Biochemist: The target is a PTS sugar transporter subunit IIA from Clostridiaceae.

Its sequence is: MTKSEDELKQLCGTAEEENIRESGGDRETGPVIEGCIYAPQNGRTLPLEQVPDDVFSQKVLGDGIAMLPEDGLIVAPVAGTVEVVAETKHAYAIKTADGLELLIHIGLDTVNAGGEGFDAMVCPGDRVEVGSILCRVSEGLLCNPDKPLYTPVIVANSTEYKIEKLEGTAAAGKTCIMKYQVKK

The starting 67-residue minibinder is: QEEAEEAFIRNLNDEGLIDWIQIMRWAIKRAKRRGASRRRLRRLYRFLRRLYRRLQEARRARQRAQQ

Backbone model:
Amino acid sequence: MTKSEDELKQLCGTAEEENIRESGGDRETGPVIEGCIYAPQNGRTLPLEQVPDDVFSQKVLGDGIAMLPEDGLIVAPVAGTVEVVAETKHAYAIKTADGLELLIHIGLDTVNAGGEGFDAMVCPGDRVEVGSILCRVSEGLLCNPDKPLYTPVIVANSTEYKIEKLEGTAAAGKTCIMKYQVKK
Amino acid sequence: QEEAEEAFIRNLNDEGLIDWIQIMRWAIKRAKRRGASRRRLRRLYRFLRRLYRRLQEARRARQRAQQ
């Protein structure tokens, strides 16, 4: 137990203080930073709380929404840089220019598939636009009635934003599924 | 809940553990750069530590089976 905490201290580093610099002198507030996160898949959305996986439903990695896809296409929901492609190709992280950090996790148990059924189209470091293809999944993964391909879309830094979730049927790269606005 | 996290991790195979370690390392790196609270970081590191521990256990079990 205590051994693990010592390991955590080694990993954390030393710069934990907030470095807040208040901008004085402005008579007006600066522009509101806001944007849309688009659907990564054709399908429908559902609340993250309804995903049958407690890690996602309890928002361990952040707040978000989930999709149930109707086809095997996965596209970038935001413009930005791909930062992570999981070894088994089931998860993708994208960072936007305005600081949003997004994780797309395709399926719940799909990490255990060892990469079978995923055809990744991007690498870490790639720049993408909304609608850029990230991945295609096989019909076998998509059409397994025993394992619906629940796909959490998580804002990893969600505490920095007010997030409005837009439920319904969605078209990949076209339908806004979450609106975000930076908290002042 | 802590129990839910343990159940989740127990069901991961080696590849799943490695991929989740990669995801958690990314999430922690970003949280540190953004100045996340010590409480938030502690929770993320705890999850990461459990992933490493589970992976180590799986490797040791395979070694014993191969003796």

Where does it sit?

Structural biologist: Its second helix lies across the target's strands around V84 and L103, while its first meets the target's D53 to Q58 stretch. All structures and binding effects here are computed, without experimental testing.

Biochemist: The first candidate makes E15Q and R30Q in the binder's second helix. How does it compare?

Structural biologist: It outperforms the start in silico and becomes the template. Q15 hydrogen-bonds to target E87 and rests against T88, which E15 only grazed. Q30 gives up a salt bridge with target E101 but hydrogen-bonds to E83 and K95. Both may relieve like-charge repulsion, though their effects can't be separated.

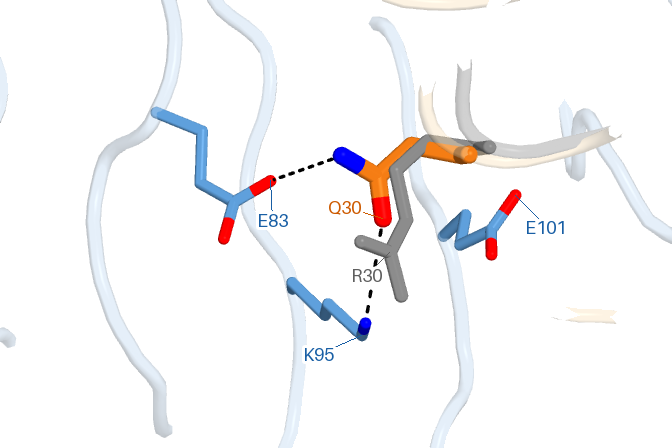
R30Q near target E83, K95 and E101, with the old side chain gray, the new orange and target residues blue. These views use one predicted model apiece and draw its polar contacts as dashes; the text follows the consensus of the predictions, so the two can differ.

Biochemist: What about A4M with I18R?

Structural biologist: The pair is computed to be favorable and joins the template. In the first helix, M4 reaches target Q58 as well as D54. In the second, R18 forms a salt bridge with target E87, which isoleucine scarcely reached. Either could contribute.

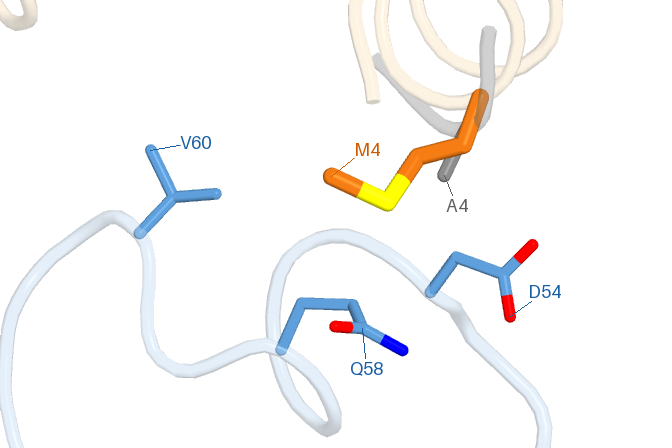
A4M near target D54, Q58 and V60, with the old binder overlaid on the new pose.

Biochemist: And Q22L, in the second helix?

Structural biologist: It is predicted to be beneficial, so it stays. Leucine keeps the contact with target V84 but loses glutamine's hydrogen bond to the V85 backbone. A nonpolar neighbor for that valine apparently matters more.

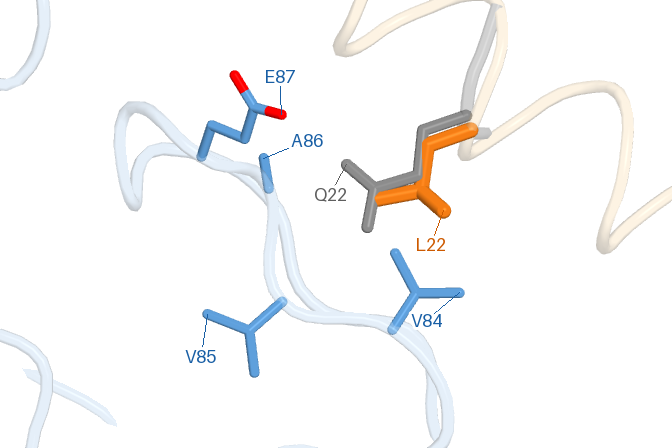
Q22L beside target V84, V85, A86 and E87.

Biochemist: How do M4K and R40M fare together?

Structural biologist: They underperform the template in silico. K4 retains target D54 but loses V55 and Q58. In the third helix, M40 cannot make arginine's hydrogen bonds to the backbone of target V60 and L61. Either loss could be responsible.

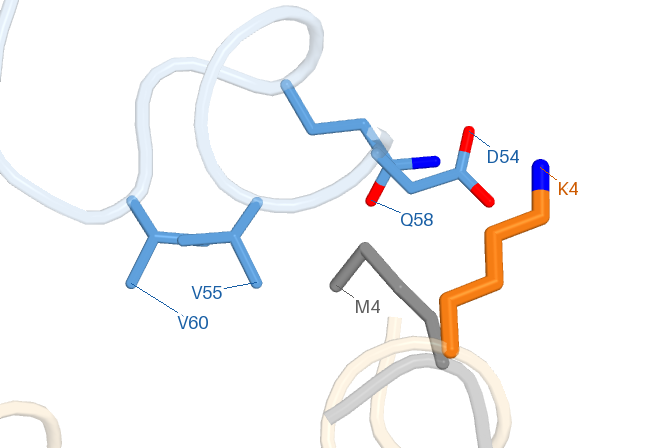
M4K near target D54, V55, Q58 and V60.

Biochemist: What does R64A do, near the binder's end?

Structural biologist: It is predicted to be neutral, and the template stands. Neither side chain makes lasting contact with the target.

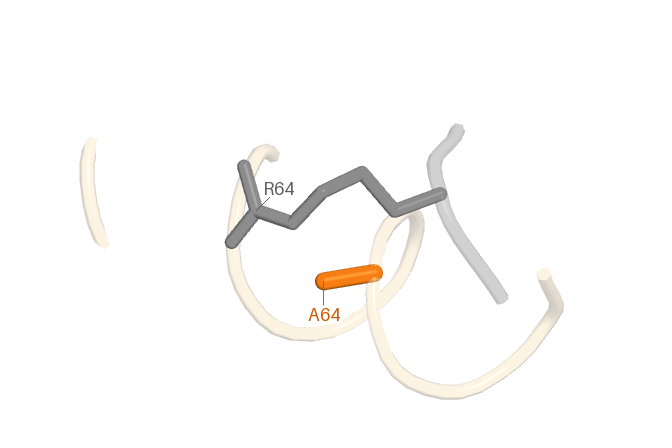
R64A, with no target residue close enough to draw.

Biochemist: And R43A, also in the third helix?

Structural biologist: This mutation is predicted to be tolerated, without a gain, and isn't adopted. Arginine's contact with target V60 disappears, so it seems dispensable.

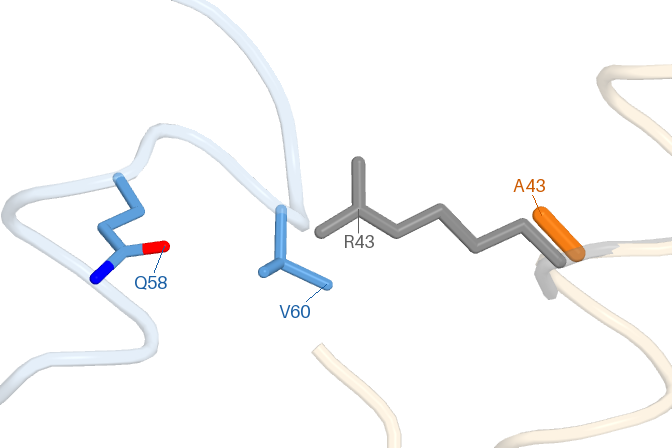
R43A near target Q58 and V60.

Biochemist: What happens with F8L, in the first helix?

Structural biologist: It is predicted to be severely damaging, so F8 stays. The ring lies against target D53 and V55, which leucine only brushes. Binder N13 also loses target N112, and binder I23 loses L103, suggesting that the ring helps seat the wider interface.

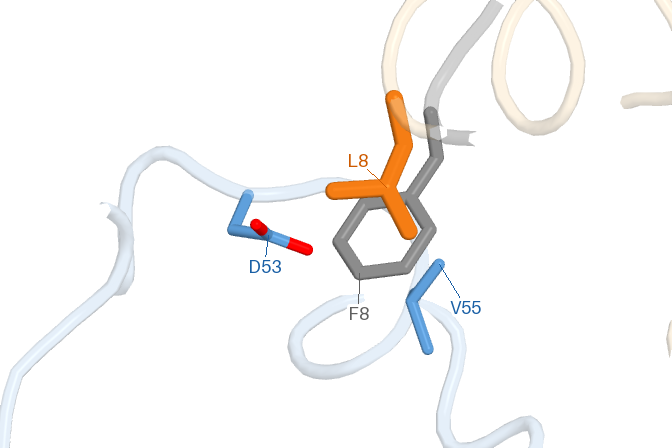
F8L beside target D53 and V55.

Biochemist: How about R18Y?

Structural biologist: That is computed to be unfavorable and is dropped. The salt bridge with target E87 goes, and uncharged tyrosine finds no stable contact to replace it.

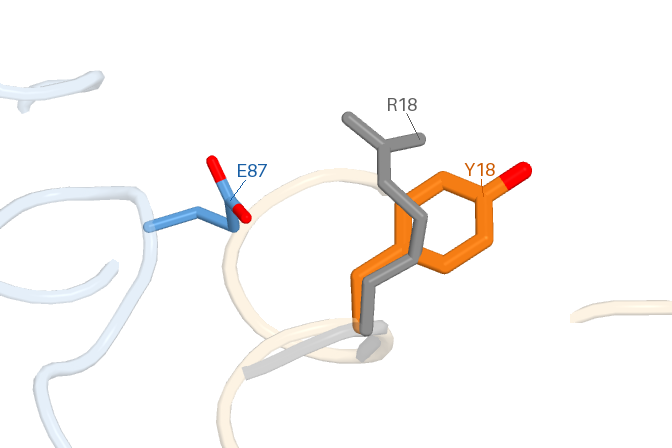
R18Y near target E87.

Biochemist: And R34N, further along the second helix?

Structural biologist: It underperforms in silico, leaving the template unchanged. R34 forms salt bridges with target E101 and E160 and hydrogen-bonds to the A156 backbone. Asparagine still hydrogen-bonds to both glutamates, but probably lacks the charge and reach that suit this acidic patch.

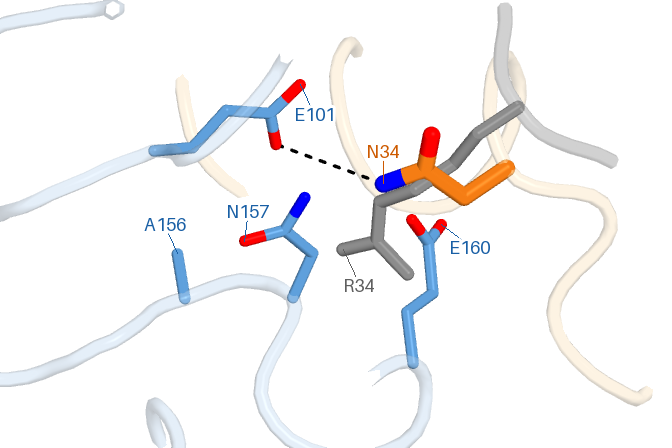
R34N near target E101, A156, N157 and E160.

Biochemist: What does R18A give?

Structural biologist: A candidate predicted to be deleterious, so arginine remains. Alanine also loses the bridge to target E87. With small and bulky replacements both falling short, the positive charge is probably what counts.

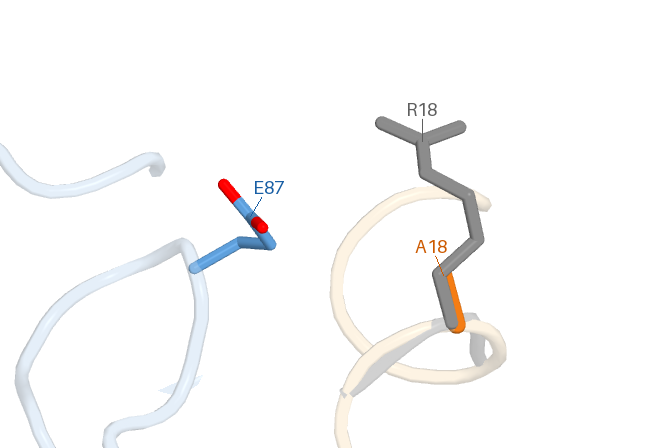
R18A near target E87.

Biochemist: What about L22A with R43L?

Structural biologist: The combination is computed to be unfavorable and is set aside. A22 no longer reaches target V84, and L43 loses V60. Since R43A was tolerated, position 22 is the likelier cause, although R43L isn't tested alone.

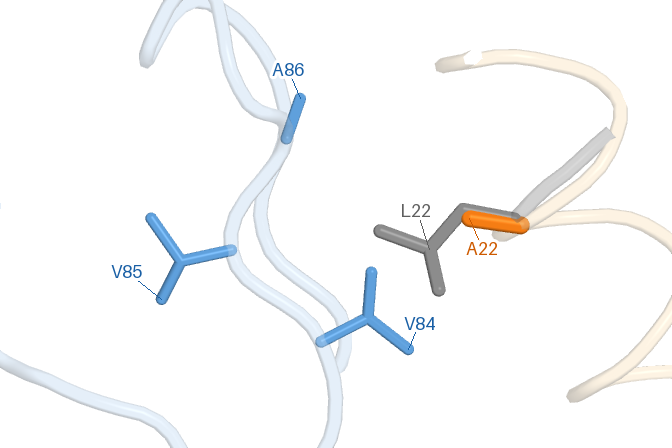
L22A near target V84, V85 and A86.

Biochemist: And Q30M with R34M?

Structural biologist: Together they are predicted to be highly deleterious and are discarded. No reliable bound arrangement emerges, so the new contacts are unknown. Q30 hydrogen-bonded to target K95, and R34 paired with E101 and E160. Methionines presumably suit this charged surface poorly, but neither can be singled out.

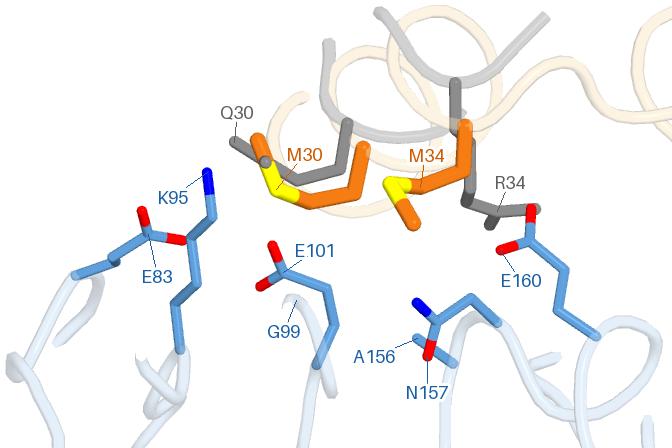
Q30M and R34M with target residues including E83, K95, E101 and E160.

Biochemist: How does G16Q fare, early in the second helix?

Structural biologist: It is predicted to be advantageous and enters the template. Glycine only skimmed target V111 and N112, whereas glutamine hydrogen-bonds to the D109 backbone. Binder L12 and W20 also engage D109, apparently outweighing the backbone bonds that binder N11 and N13 lose with target N112.

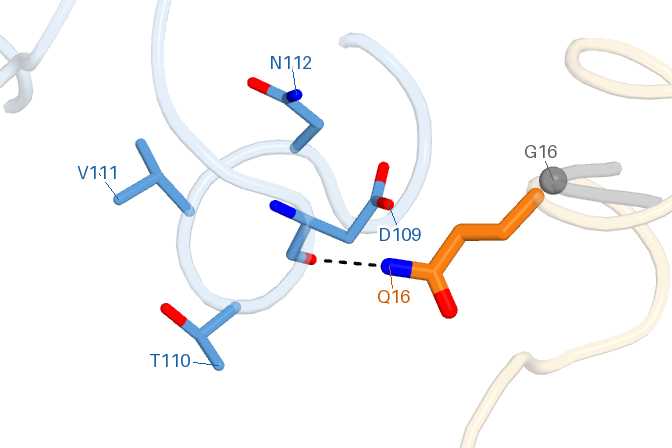
G16Q beside target D109, T110, V111 and N112.

Biochemist: What about K29R, in the same helix?

Structural biologist: The swap is predicted to be neutral and isn't kept. It preserves the charge, and neither residue engages the target consistently.

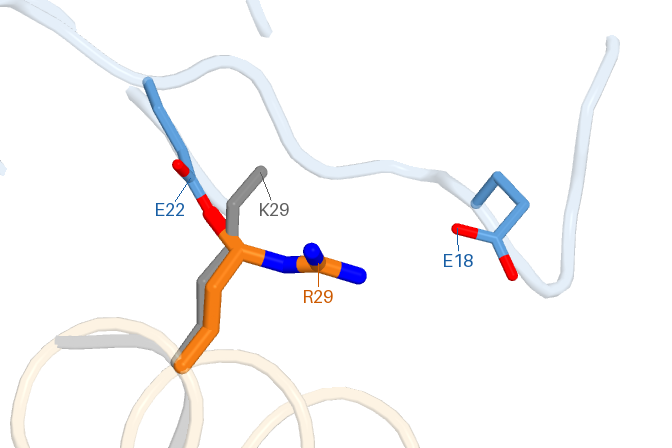
K29R with target E18 and E22, the old binder overlaid on the new pose.

Biochemist: And A27F, nearby?

Structural biologist: It outperforms the template in silico and is retained. Alanine made no persistent contact, while phenylalanine nestles against target L61, L103 and A156, probably covering hydrophobic surface that was left open.

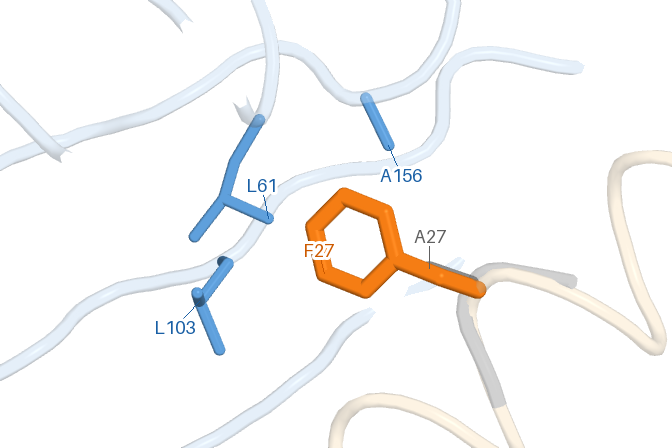
A27F beside target L61, L103 and A156.

Biochemist: Which design is best overall?

Structural biologist: That last candidate, carrying A4M, E15Q, G16Q, I18R, Q22L, A27F and R30Q. It far outperforms the start in silico, with a confidently modeled interface.

Its sequence is: QEEMEEAFIRNLNDQQLRDWILIMRWFIKQAKRRGASRRRLRRLYRFLRRLYRRLQEARRARQRAQQ

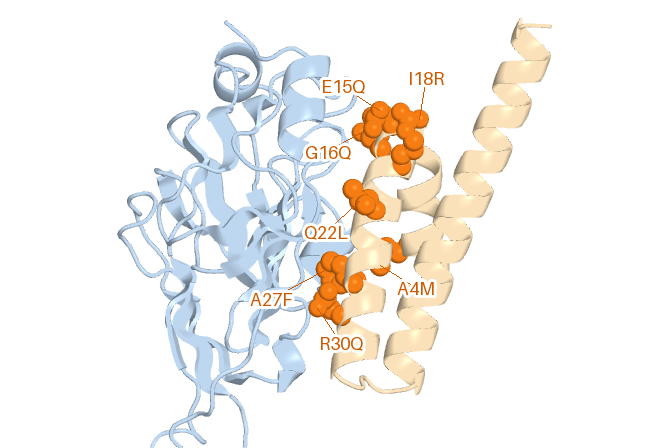
The final complex, with the target pale blue, the binder pale orange and side chains differing from the start as orange spheres.

Biochemist: So what does this target want from a binder?

Structural biologist: The predictions favor a hydrophobic center with well-matched polar edges. Binder F8 supplies a ring against target D53 and V55, L22 covers V84, and F27 meets L61, L103 and A156. Binder W20, I23, M24 and W26 complete that center, and D19 hydrogen-bonds to target T88, though none of these is varied.

At the edges, they favor binder arginines at 18, facing target E87, and 34, facing E101 and E160, plus glutamine at 16 for the D109 backbone. Binder M4, Q15, Q30 and R40 also look useful, but change only in pairs. Positions 29, 43 and 64 seem permissive. The predictions argue against shrinking F8, removing the charge at 18 or 34, or making 30 and 34 both nonpolar.